# An antibody Fv against citrate lyase acyl carrier protein

The target was the citrate lyase acyl carrier protein of an unclassified Desulfovibrio: MHLSKIGEAGSAERGDILVTVTPAQEAGIQVELTGKPVILKQFGRQIKELIAETAAKSGVQHALISAKDGGALDCTIKARVRAAIQRAV

The starting Fv was: VH: EVQLQQSGPELVKPGASVKISCKASGYTSTSRGFNWVKQSHGKSLEWIGDIYPFFNEISYNQKFKARATLTVDKSSSTAYMELRSLTSEDSAVYYCVKNDRGTPSSNDGVVWGTGTTVTVSS VL: DIVMTQSPASLAVSLGQRATISCRASKSLDLLGKSFLHWYQQKPGQPPKLLIYLASNLASGVPVRFSGSGSGTDFTLNIHPVEEEDVATYYCQHKYDGPWTFGSGTKLEIK

The site centred on the target's helical stretch from V38 to E53. The light chain covered V38, I39, Q42 and F43, while heavy Y52, F54 and F55 lay along the surface from R45 to A56. Heavy D50 and light D97 formed salt bridges with R45, and heavy S29, T30 and S31 hydrogen-bonded to E53.

Binder residues are marked heavy or light and numbered sequentially along each chain; unmarked residues are the target's. All structures and binding outcomes here were computed predictions, not experimental measurements.

## 1. Heavy P to R at position 104

Predicted affinity increased with this CDR-H3 mutation. The proline had made no lasting contact, whereas the arginine lay against F43 and G71, formed a salt bridge with D69 and hydrogen-bonded to the A72 backbone. Reaching this additional surface probably explained the gain. The variant became the parent, the design on which further mutations were made.

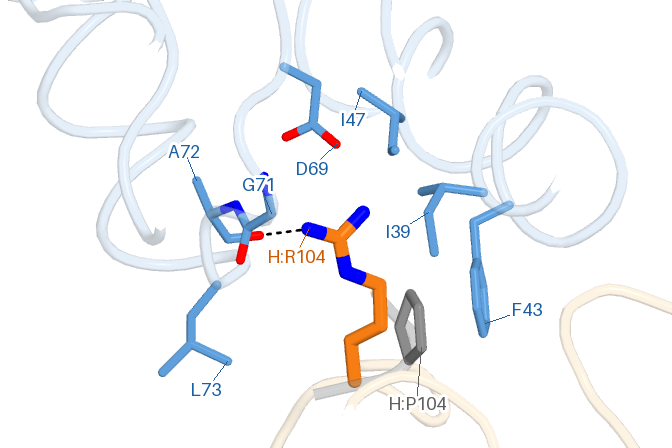
Heavy P to R at position 104 near F43, D69, G71 and A72, with the old side chain gray, the new one orange and target residues blue. Here and below, any dashes link polar atoms that lie close in one sampled model; the description keeps to bonds found in a majority of the models.

## 2. Heavy S to R at position 31 and S to Q at position 59

Together these mutations decreased predicted affinity. Heavy S31 had touched L50 and hydrogen-bonded to E53, and heavy S59 had bonded to R45; their replacements merely rested against E53 and R45. Heavy T30 also lost its bonds to E53. Small polar residues may have fitted better, though neither mutation was tested alone.

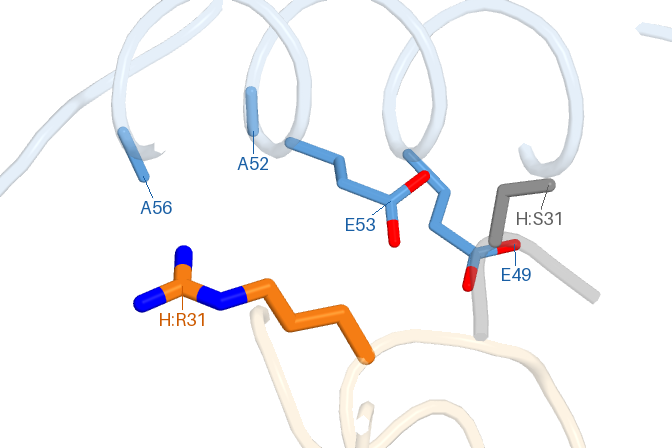
Heavy S to R at position 31 near E49 and E53, with the old binder laid onto the new pose.

## 3. Heavy R to G at position 101

Removing this side chain left predicted affinity about the same. The arginine had only grazed D74 and the glycine made no persistent contact, so there was apparently little to lose. The parent kept its arginine.

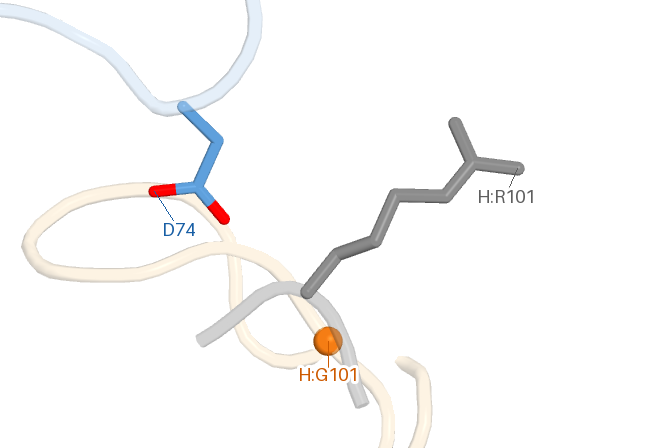
Heavy R to G at position 101, beside D74.

## 4. Heavy D to Y at position 50 and light D to Q at position 97

Predicted affinity decreased sharply, and the variant could not be placed reliably on the target. Both aspartates had paired with R45, and light D97 had also bonded to the backbone of Q42 and Q46. Removing the negative charge around R45 was a plausible cause, but the two mutations' shares could not be separated.

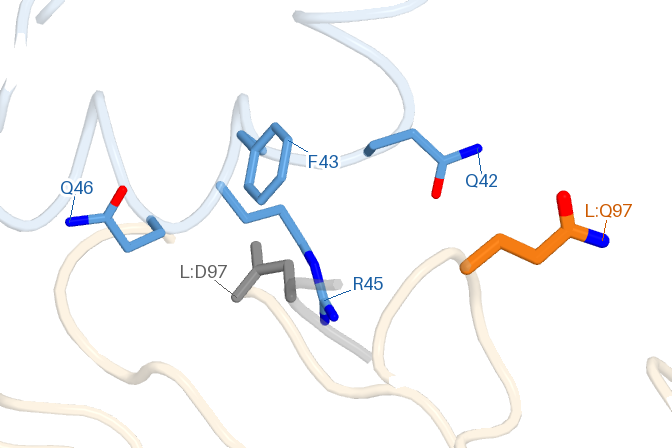
Light D to Q at position 97, laid onto the parent's pose near Q42, F43, R45 and Q46.

## 5. Heavy S to F at position 29

A large decrease in predicted affinity followed this CDR-H1 mutation. The serine's hydrogen bond to E53 disappeared, and the phenylalanine found no steady partner. Heavy T30 let go of E53 and heavy S31 of L50, suggesting a rearranged loop. Heavy R32 and R101 gained salt bridges to E53, and heavy G33 a backbone bond to E49, evidently without compensating.

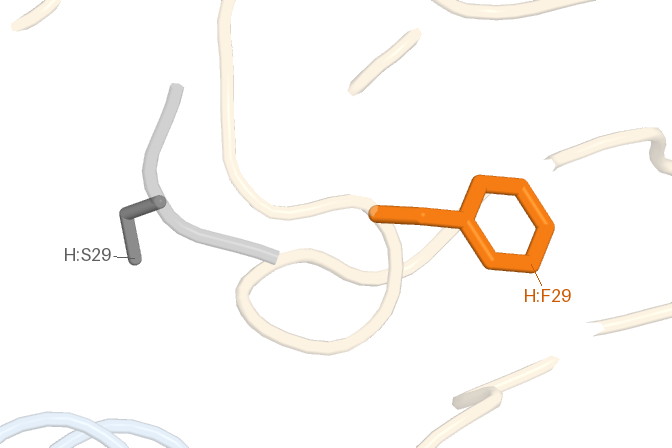
Heavy S to F at position 29, with the old binder laid onto the new pose and no target residue close enough to draw.

## 6. Heavy S to F at position 29 and light Y to F at position 96

This pair greatly decreased predicted affinity and gave no trustworthy pose. Light Y96 had leaned on Q42 and F43, and the mutation removed only its hydroxyl. Since the heavy mutation had been damaging alone, the hydroxyl's value remained unclear.

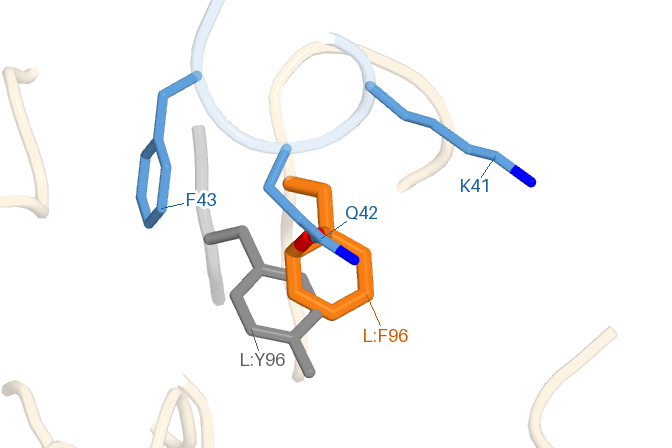
Light Y to F at position 96, near K41, Q42 and F43.

## 7. Heavy S to F at position 29 and light G to V at position 98

Predicted affinity again decreased steeply, with the binding mode uncertain. Light G98 had just brushed R45. Valine might have crowded CDR-L3, but the heavy mutation could have accounted for the result by itself.

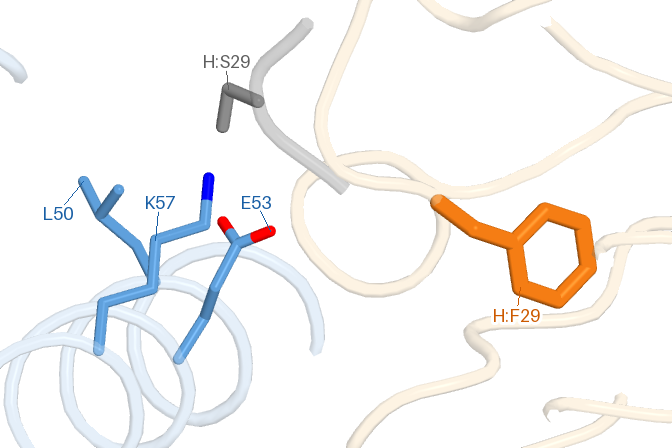
Heavy S to F at position 29, laid onto the parent's pose near L50, E53 and K57.

## 8. Heavy R to K at position 32

Predicted affinity held roughly steady, and the parent was retained. Lysine reproduced the arginine's salt bridge to D74, so either positive side chain seemed adequate here.

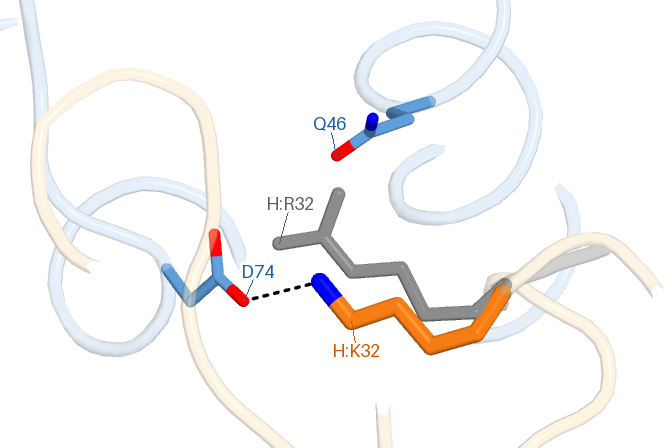
Heavy R to K at position 32, near Q46 and D74.

## 9. Heavy Y to D at position 52 and I to N at position 58

These CDR-H2 mutations brought a large decrease in predicted affinity and left no dependable model of the complex. Heavy Y52 had stretched across R45, Q46 and E49, while heavy I58 scarcely reached R45. Trading the ring for a carboxylate near E49 was the likelier culprit, although no variant isolated it.

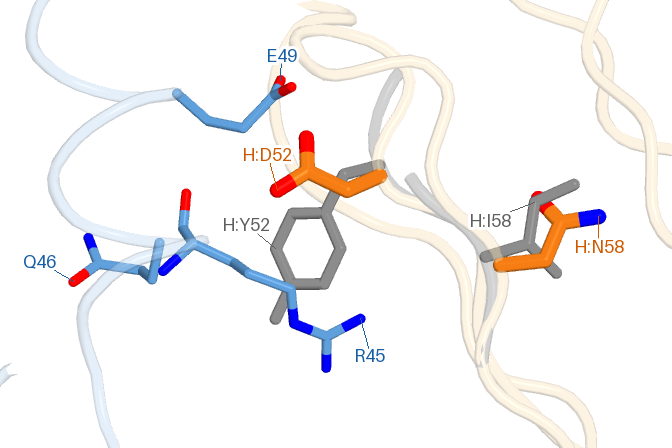
Heavy Y to D at position 52 and I to N at position 58, laid onto the parent's pose near R45, Q46 and E49.

## 10. Heavy S to N at position 105 and light D to E at position 97

Predicted affinity decreased for this variant. Heavy N105 met L73, where the serine had only skimmed D74. Light E97 kept a backbone bond to Q42 but lost the aspartate's contacts with F43, R45 and Q46, salt bridge included. Other contacts shifted in both directions. Side-chain length may matter alongside charge at light 97, though the heavy mutation could also have contributed.

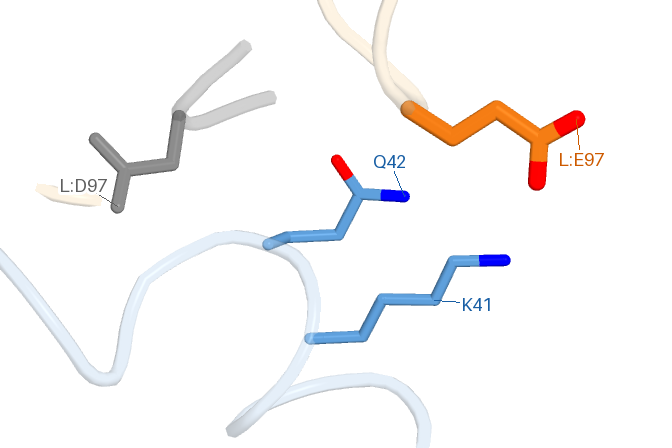
Light D to E at position 97 near K41 and Q42, with the old binder laid onto the new pose.

## 11. Heavy R to Y at position 104

The exchange made little difference to predicted affinity. Tyrosine kept contact with F43, G71 and A72, added I39, and replaced the D69 salt bridge with a hydrogen bond. A large side chain with a polar tip apparently sufficed, charged or not. Arginine stayed in the parent.

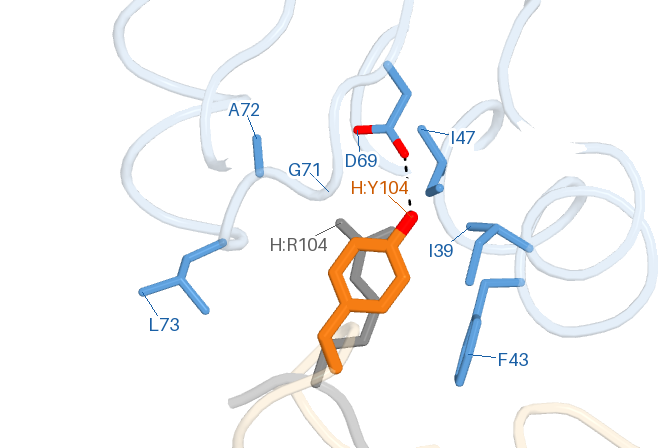
Heavy R to Y at position 104, among I39, F43, D69, G71 and A72.

## 12. Light Y to K at position 96

Predicted affinity was essentially unchanged, and the mutation was not kept. Lysine held the tyrosine's contact with Q42 but gave up F43. New contacts, from light D97 to Q42 and R45 and from heavy G102 to D74, may have offset that loss.

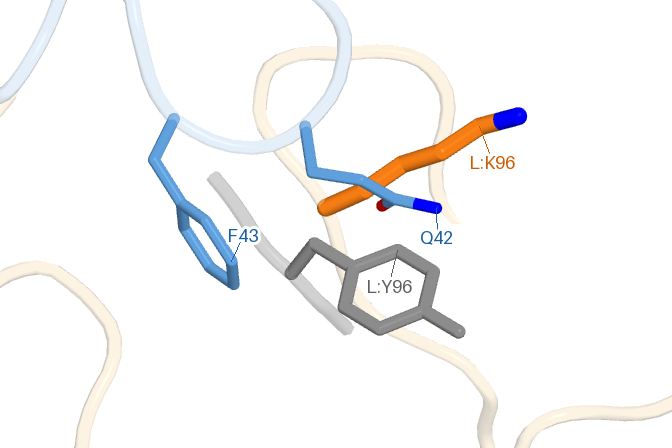
Light Y to K at position 96, beside Q42 and F43.

## 13. Heavy F to K at position 54

This single mutation decreased predicted affinity severely, and no convincing pose emerged. The phenylalanine had nestled among I29, A52, E53 and A56. That largely nonpolar patch probably suited a ring far better than a charged amine, despite the nearby glutamates.

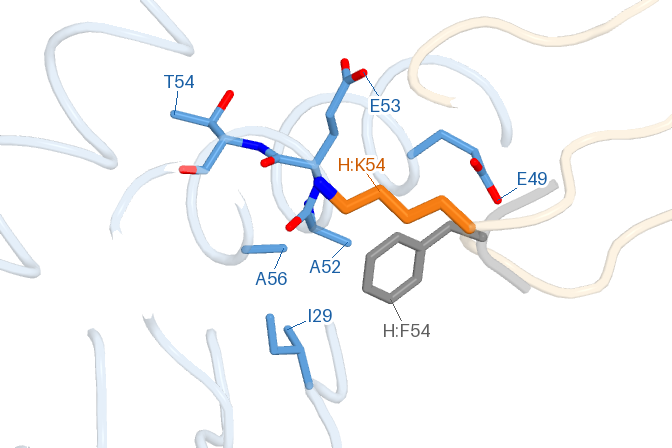
Heavy F to K at position 54, laid onto the parent's pose near I29, A52, E53 and A56.

## 14. Heavy S to F at position 29 and R to Y at position 104

The result was a large decrease in predicted affinity. CDR-H1 exchanged contacts much as in variant 5, and heavy Y104 touched F43, A72 and L73 without the arginine's link to D69. Because the tyrosine alone had been neutral, heavy F29 was the probable cause.

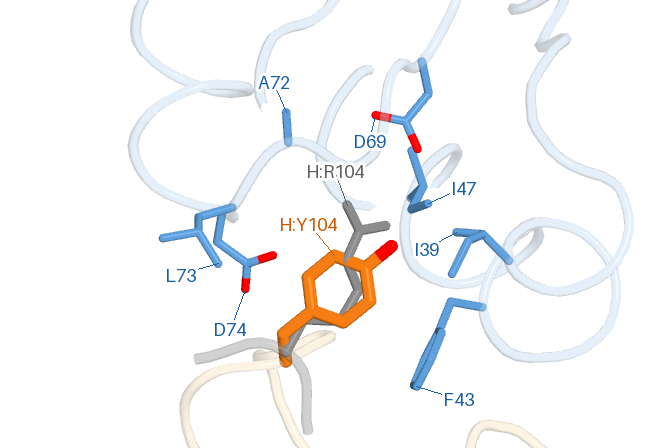
Heavy R to Y at position 104, near F43, D69, A72 and L73.

## 15. Heavy S to F at position 29 and light L to I at position 31

This combination increased predicted affinity, and both mutations entered the parent. As in variant 5, heavy F29 made no stable contact, and E53 traded hydrogen bonds from heavy S29 and T30 for salt bridges with heavy R32 and R101. In CDR-L1, the leucine had sat against V38, I39, Q42 and F43, whereas the isoleucine only grazed V38, Q42 and F43.

Only light I31 distinguished this variant from variant 5, so it reversed the outcome in that background. The contacts did not explain why, and it was never tried alone.

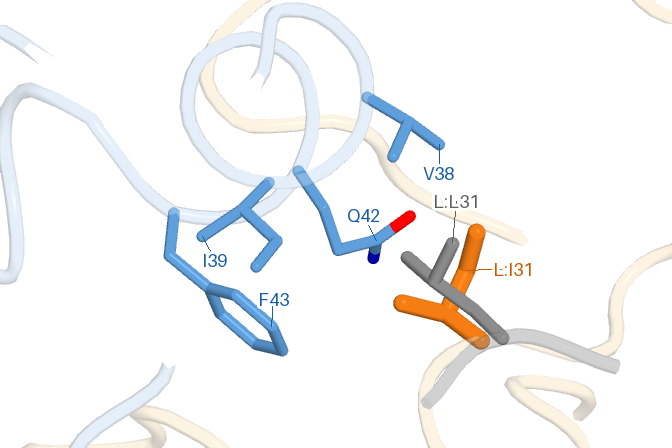
Light L to I at position 31, near V38, I39, Q42 and F43.

## 16. Heavy I to T at position 58 and V to Q at position 110

Predicted affinity increased over the new parent, and both mutations were kept. Heavy 58 remained at the fringe of R45, and heavy 110 had no consistent target contact before or after. Elsewhere, heavy T103 and S105 engaged D74, while heavy E57 drew away from R45. An indirect adjustment of CDR-H3 was plausible, but neither mutation could be credited individually.

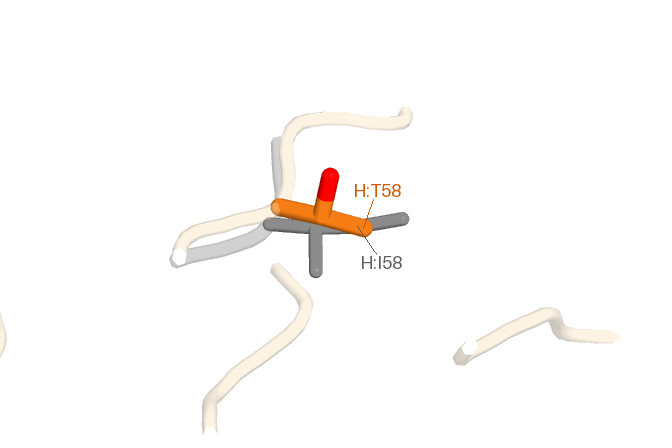
Heavy I to T at position 58, with no target residue close enough to draw.

## The best design and what the target wants

Variant 16 was the best overall, with a confidently modelled interface and a predicted affinity far above that of the start. It carried heavy F29, T58, R104 and Q110, plus light I31: VH: EVQLQQSGPELVKPGASVKISCKASGYTFTSRGFNWVKQSHGKSLEWIGDIYPFFNETSYNQKFKARATLTVDKSSSTAYMELRSLTSEDSAVYYCVKNDRGTRSSNDGQVWGTGTTVTVSS VL: DIVMTQSPASLAVSLGQRATISCRASKSLDILGKSFLHWYQQKPGQPPKLLIYLASNLASGVPVRFSGSGSGTDFTLNIHPVEEEDVATYYCQHKYDGPWTFGSGTKLEIK

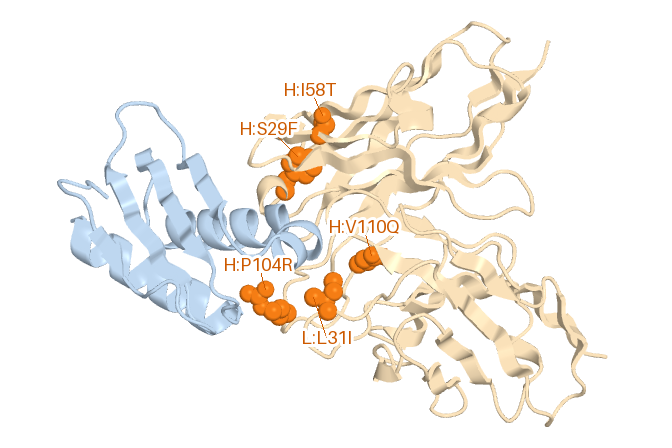
The whole final complex, with the target pale blue, the binder pale orange and side chains that differ from the start as orange spheres.

The predictions favored aspartates at heavy 50 and light 97 around R45, and aromatic residues along the helix at heavy 52 and especially heavy 54. Heavy F55 also contributed contacts but was never varied. At heavy 104 they favored a large, polar-tipped side chain, arginine or tyrosine, spanning F43 and D69. E53 was met by small hydrogen-bonding residues in CDR-H1 or, in the best design, by heavy R32 and R101. Lysine was tolerated at heavy 32 and light 96 in the earlier parent.

They disfavored lysine at heavy 54, along with the paired mutations that removed the acids around R45, lengthened light 97, put an acid at heavy 52 or enlarged heavy 31 and 59. Heavy F29 was favored only alongside light I31, so it is best avoided without that partner.